The target is 6-phosphogluconolactonase from unclassified Candidatus Saccharibacteria.

Target sequence: MNSLQIFENKQDLANEAAKRAVDILQEATLQYGSATWVLAGGTTPELAYKVIATTYLDSLDWSKVMFVMGDERIAPLTSSDNNWHAAEAALLRHIPDATFLRPKSDQSAEVARDDYIMQLESLPKNASGQPRLDLVWLGVGEDGHTLSLFPGHPDFTQTDRLVIAVHNSPKPPSNRISLTLHALMSAEYCDILAAGEGKADALSQALQPDNLLPIAQAARATSASWLIDTAAASRLT

Starting nanobody, numbered sequentially rather than by an antibody scheme: QVQLQESGGGLVQAGGSLRLSCAASGNISSGQPMGWYRQAPGKEREFVAAIFRGGTTNYADSVKGRFTISRDNAKNTVYLQMNSLKPEDTAVYYCASISLGYWGQGTQVTVSS

All structures and binding changes described here are computed predictions, not experimental observations.

The first mutant pairs p.Asn58Tyr in CDR2 with p.Ile98Val in CDR3, and predicted affinity decreases sharply. In the parent, Asn58 hydrogen-bonds to the backbone of target Ser122 and Leu123 and rests against Leu123 and Pro124, while Ile98 packs against target Gln119 and Ser122. The mutant has no reliable modelled pose, and either mutation could be responsible.

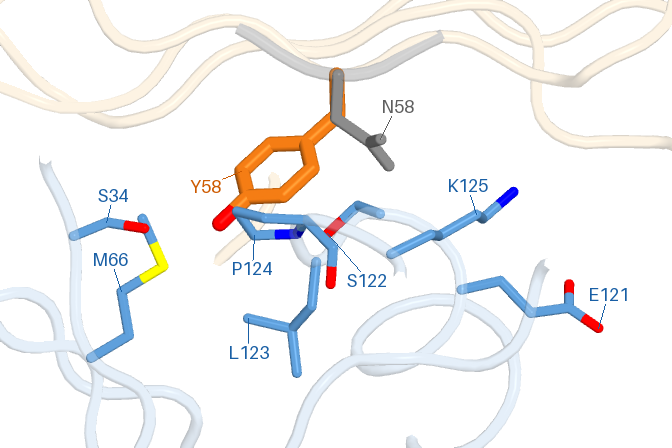
p.Asn58Tyr laid onto the parent's pose near target Ser122, Leu123 and Pro124, with the old side chain gray, the new one orange and target residues blue. The close-ups each come from a single predicted structure, whose polar contacts are dashed; some don't hold up in repeat predictions, and the text doesn't count them.

Combining p.Thr56Val and p.Asn58His in CDR2 is predicted to be severely damaging. The parent's Thr56 hydrogen-bonds to the backbone of target Gly33 and touches Ser34 and Met66. Valine lacks its hydroxyl, and histidine may not reproduce Asn58's bonding geometry, but no dependable pose emerges to show what changes.

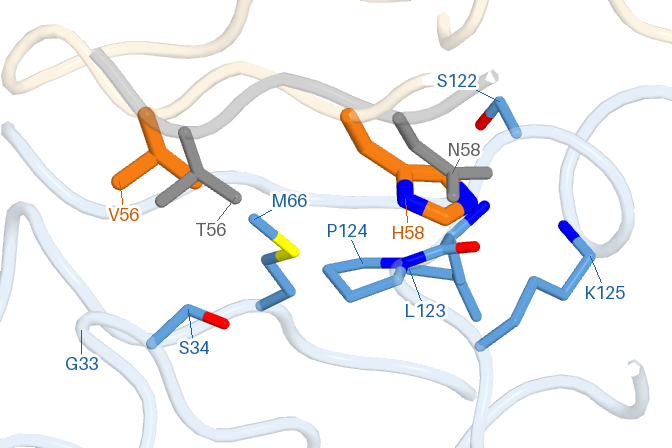
p.Thr56Val and p.Asn58His with target Gly33, Ser34, Met66 and Ser122 to Lys125.

With p.Tyr59Phe in CDR2 and p.Ser99Trp in CDR3, predicted affinity falls steeply. Binder Tyr59 has no stable target contact, and Ser99 only grazes target Phe100, Lys104 and Gln119. Tryptophan may be too large here, though the mutant cannot be placed reliably and the mutations are not separated.

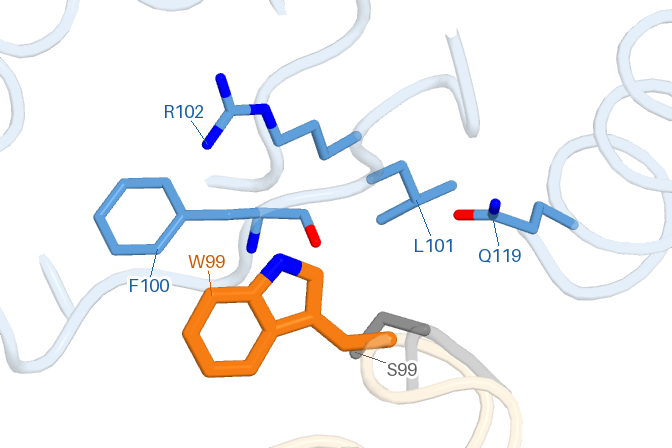
p.Ser99Trp beside target Phe100, Leu101, Arg102 and Gln119.

The CDR2 mutation p.Gly54Tyr is predicted to be damaging. Glycine just brushes target Ser63, whereas tyrosine packs against it. The added contact does not pay off, perhaps because this turn needs glycine's backbone freedom.

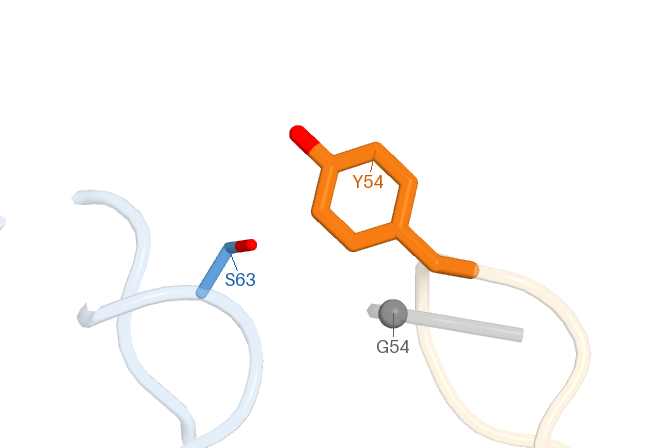
p.Gly54Tyr beside target Ser63.

Predicted affinity increases with p.Gln32Thr in CDR1, and this mutant becomes the parent. Neither side chain holds a target contact, so the effect is probably indirect. Elsewhere, binder Gly54 gains a backbone-to-backbone hydrogen bond with target Ser63, binder Ser99 bonds to the backbone of target Phe100, and binder Ile98 loses contact with target Gln119.

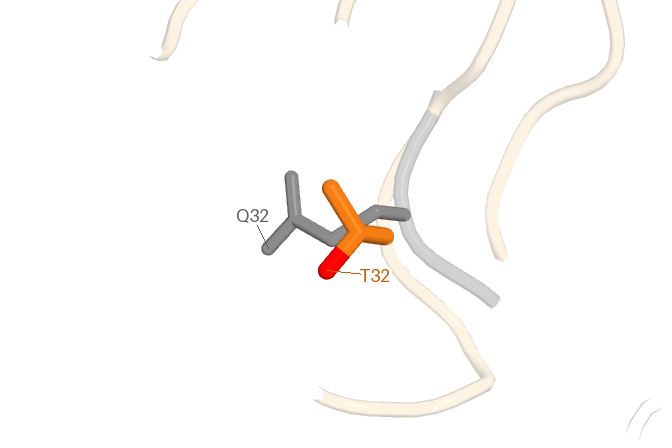
p.Gln32Thr, with no target residue close enough to draw.

On its own, p.Thr56Val is predicted to be advantageous and is carried forward. Valine gives up the hydrogen bond to target Gly33, keeps Ser34 and Met66, and adds packing against Lys64. Binder Gly54 switches its backbone bond from target Ser63 to Lys64. A nonpolar branch plausibly suits the methionine and the lysine's hydrocarbon stem. This also points to p.Asn58His as the problem in the earlier pair, although the parent differs.

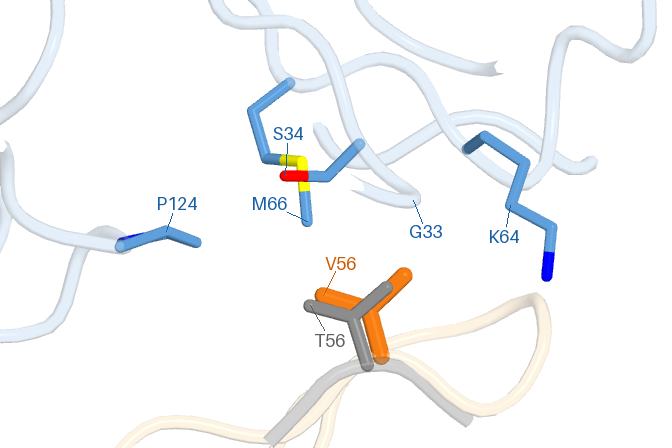
p.Thr56Val among target Gly33, Ser34, Lys64, Met66 and Pro124.

Together, p.Ala50Gly and p.Arg53Glu in CDR2 decrease predicted affinity. Glycine loses alanine's faint contact with target Ser122. Binder Arg53 packs against target Asp97 and Ala98 and bonds to the Ala98 backbone, whereas glutamate lies against Ser63 and Asp97 without that bond. Repulsion from Asp97 is a plausible cost, but p.Ala50Gly may contribute.

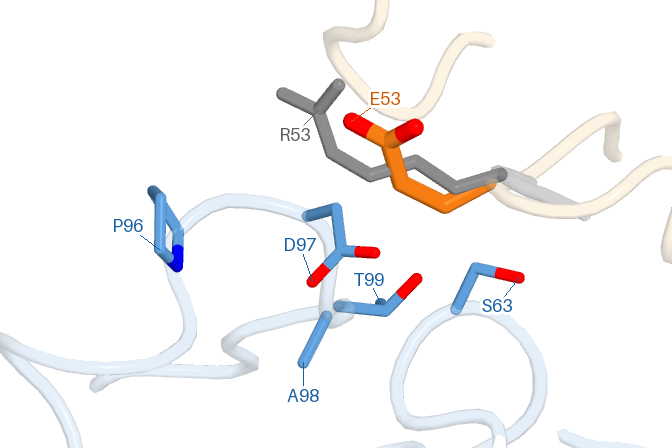
p.Arg53Glu near target Ser63, Asp97 and Ala98.

The pair p.Ser29Asp in CDR1 and p.Leu100Asp in CDR3 raises predicted affinity, and both enter the parent. Binder position 29 stays clear of the target, and position 100 only skims target Lys104 before and after. Aspartate may be attracted to that lysine, but the contacts neither explain the gain nor assign it to one mutation.

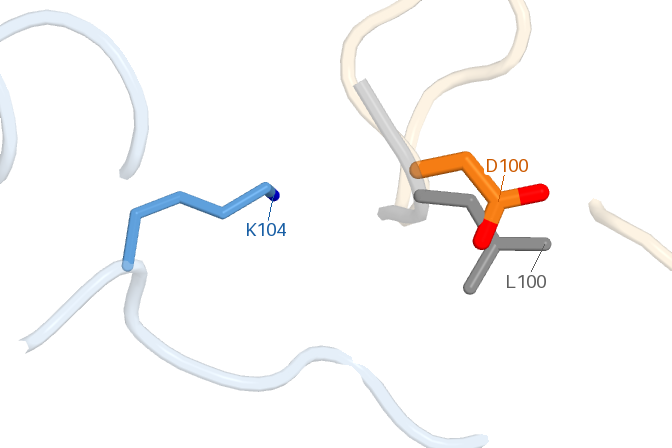
p.Leu100Asp beside target Lys104.

The mutation p.Arg53Leu is predicted to be tolerated, with affinity about unchanged, and the parent keeps arginine. Leucine loses the hydrogen bonds to the backbone of target Asp97 and Ala98, but still packs against both and adds Ser63. Binder Pro33 also picks up target Leu101. Packing seemingly compensates, so a positive charge appears optional here.

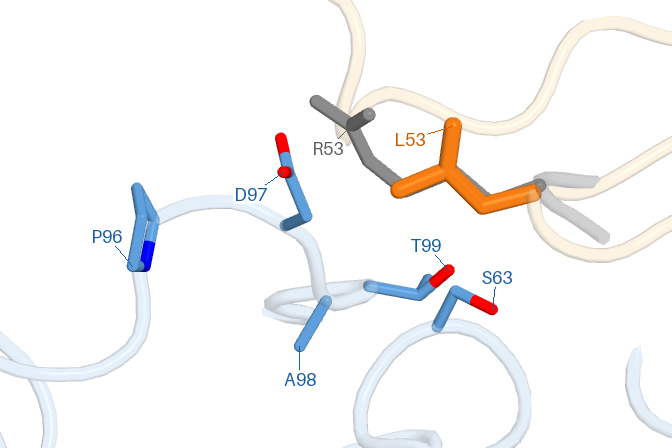
p.Arg53Leu near target Ser63, Asp97 and Ala98.

Predicted affinity decreases with p.Ser99Asp. Both serine and aspartate hydrogen-bond through their backbone to target Lys104, so the contacts leave the loss unexplained. A charge may be costly this close to the target's hydrophobic Leu101.

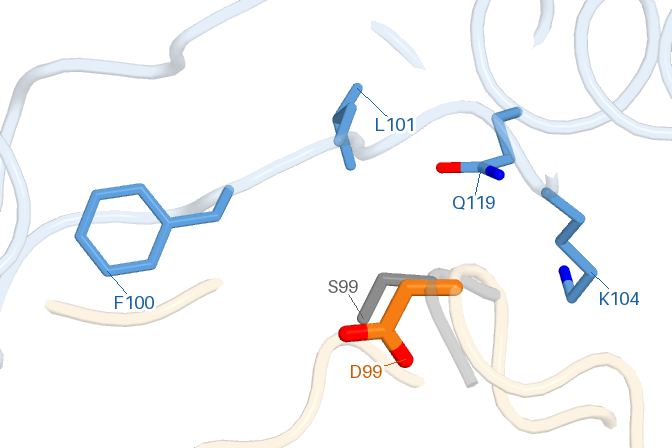
p.Ser99Asp near target Phe100, Leu101, Lys104 and Gln119.

The conservative p.Ile98Leu is predicted to be damaging. In this parent, isoleucine reaches both Gln119 and Ser122 on a target helix. Leucine keeps only Ser122, and new packing of framework Arg45 against target Met118 does not make up for it. The position of the side-chain branch seems to matter.

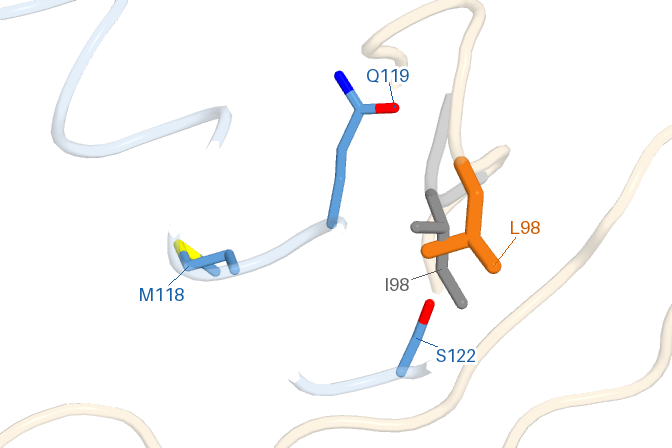
p.Ile98Leu beside target Met118, Gln119 and Ser122.

Introducing p.Ile28Tyr in CDR1 with p.Ser99Thr increases predicted affinity, giving a new parent. Binder position 28 makes no lasting target contact either way. Threonine keeps the backbone bond to target Lys104 and adds packing against Leu101, plausibly through its extra methyl, though neither mutation is tested alone. Meanwhile, binder Pro33 leaves target Thr99, and binder Tyr37 loses its bond to the backbone of target Met118.

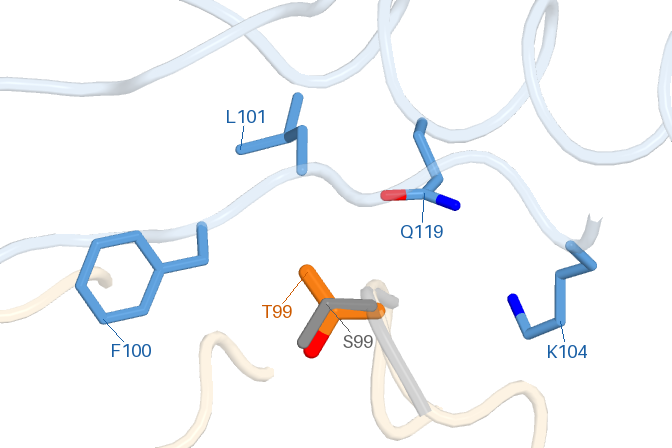
p.Ser99Thr near target Phe100, Leu101, Lys104 and Gln119.

A mutant carrying p.Phe52Ile in CDR2 and p.Asp100Ser shows a large decrease in predicted affinity. Binder Phe52 spans target Met66, Ser122 and Leu123, while isoleucine reaches only Met66 and Thr99. Binder Gly54 loses its bond to target Lys64, and binder Val56 loses target Lys64 and Met66. Binder Pro33, Tyr37 and Phe47 gain contacts with target Thr99, Met118 and Glu121, respectively. The ring probably seats CDR2, but serine, which still only skims target Lys104, also removes a possibly useful charge.

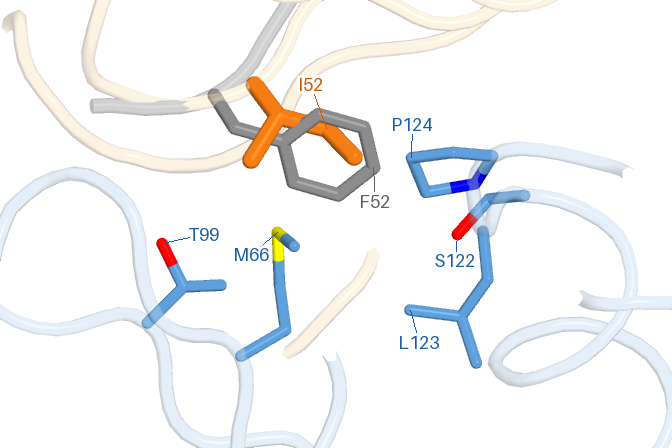
p.Phe52Ile among target Met66, Thr99, Ser122 and Leu123.

The pair p.Val56Tyr and p.Thr99Tyr is predicted to be heavily damaging, and no credible pose remains. In the parent, binder Val56 fits against target Ser34, Lys64 and Met66, and binder Thr99 engages target Leu101 and Lys104. Either site may lack room for a ring.

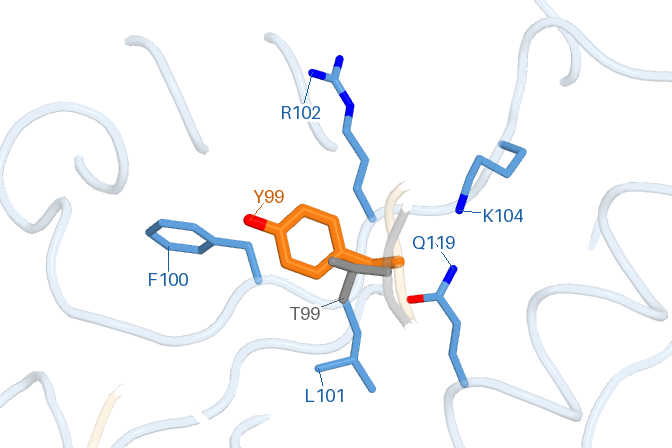
p.Thr99Tyr near target Phe100, Leu101, Arg102 and Lys104.

With p.Asn58Phe alone, predicted affinity drops sharply and the model finds no reliable pose. Phenylalanine cannot supply asparagine's side-chain hydrogen bonds to the backbone of target Ser122 and Leu123. The tyrosine- and histidine-containing mutants fare similarly, suggesting that this site needs a compact amide rather than a ring.

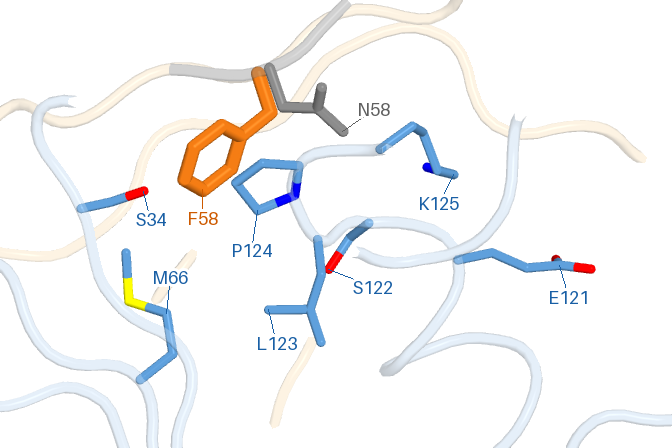
p.Asn58Phe near target Ser122, Leu123 and Pro124.

The best design carries p.Ile28Tyr, p.Ser29Asp, p.Gln32Thr, p.Thr56Val, p.Ser99Thr and p.Leu100Asp. Its predicted affinity is far above the starting nanobody's, and its interface is modelled with confidence.

Final sequence: QVQLQESGGGLVQAGGSLRLSCAASGNYDSGTPMGWYRQAPGKEREFVAAIFRGGVTNYADSVKGRFTISRDNAKNTVYLQMNSLKPEDTAVYYCASITDGYWGQGTQVTVSS

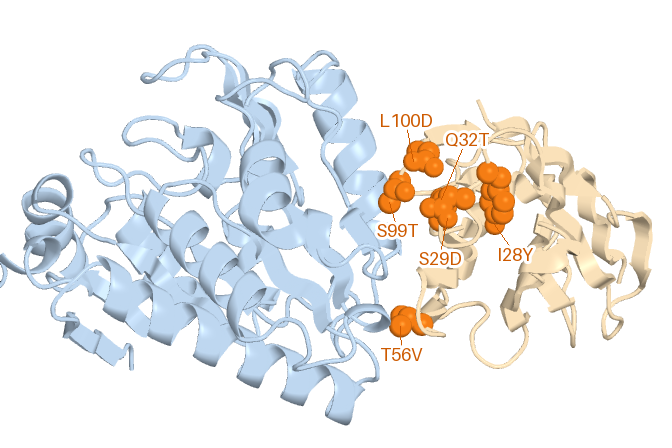
The final complex, with the target pale blue, the binder pale orange and the side chains that differ from the start as orange spheres.

Against this target, the predictions favor a CDR2 with asparagine at 58 bonding to the backbone of target Ser122 and Leu123, and probably an aromatic ring at 52 bridging those residues and Met66. They favor glycine at binder position 54 and a small nonpolar branch at 56 against target Lys64 and Met66. Binder position 53 accepts arginine or leucine beside target Asp97. In CDR3, isoleucine at 98 suits target Gln119 and Ser122, and a small neutral residue such as threonine at 99 suits target Leu101. Framework Tyr37 and Trp103 cover target Met118, and framework Phe47 covers target Ser122, though none is varied.

The predictions disfavor rings at binder positions 54 and 58, leucine at 98 and aspartate at 99. Rings at 56 or 99 and glutamate at 53 also look best avoided, although that evidence comes only from paired mutations.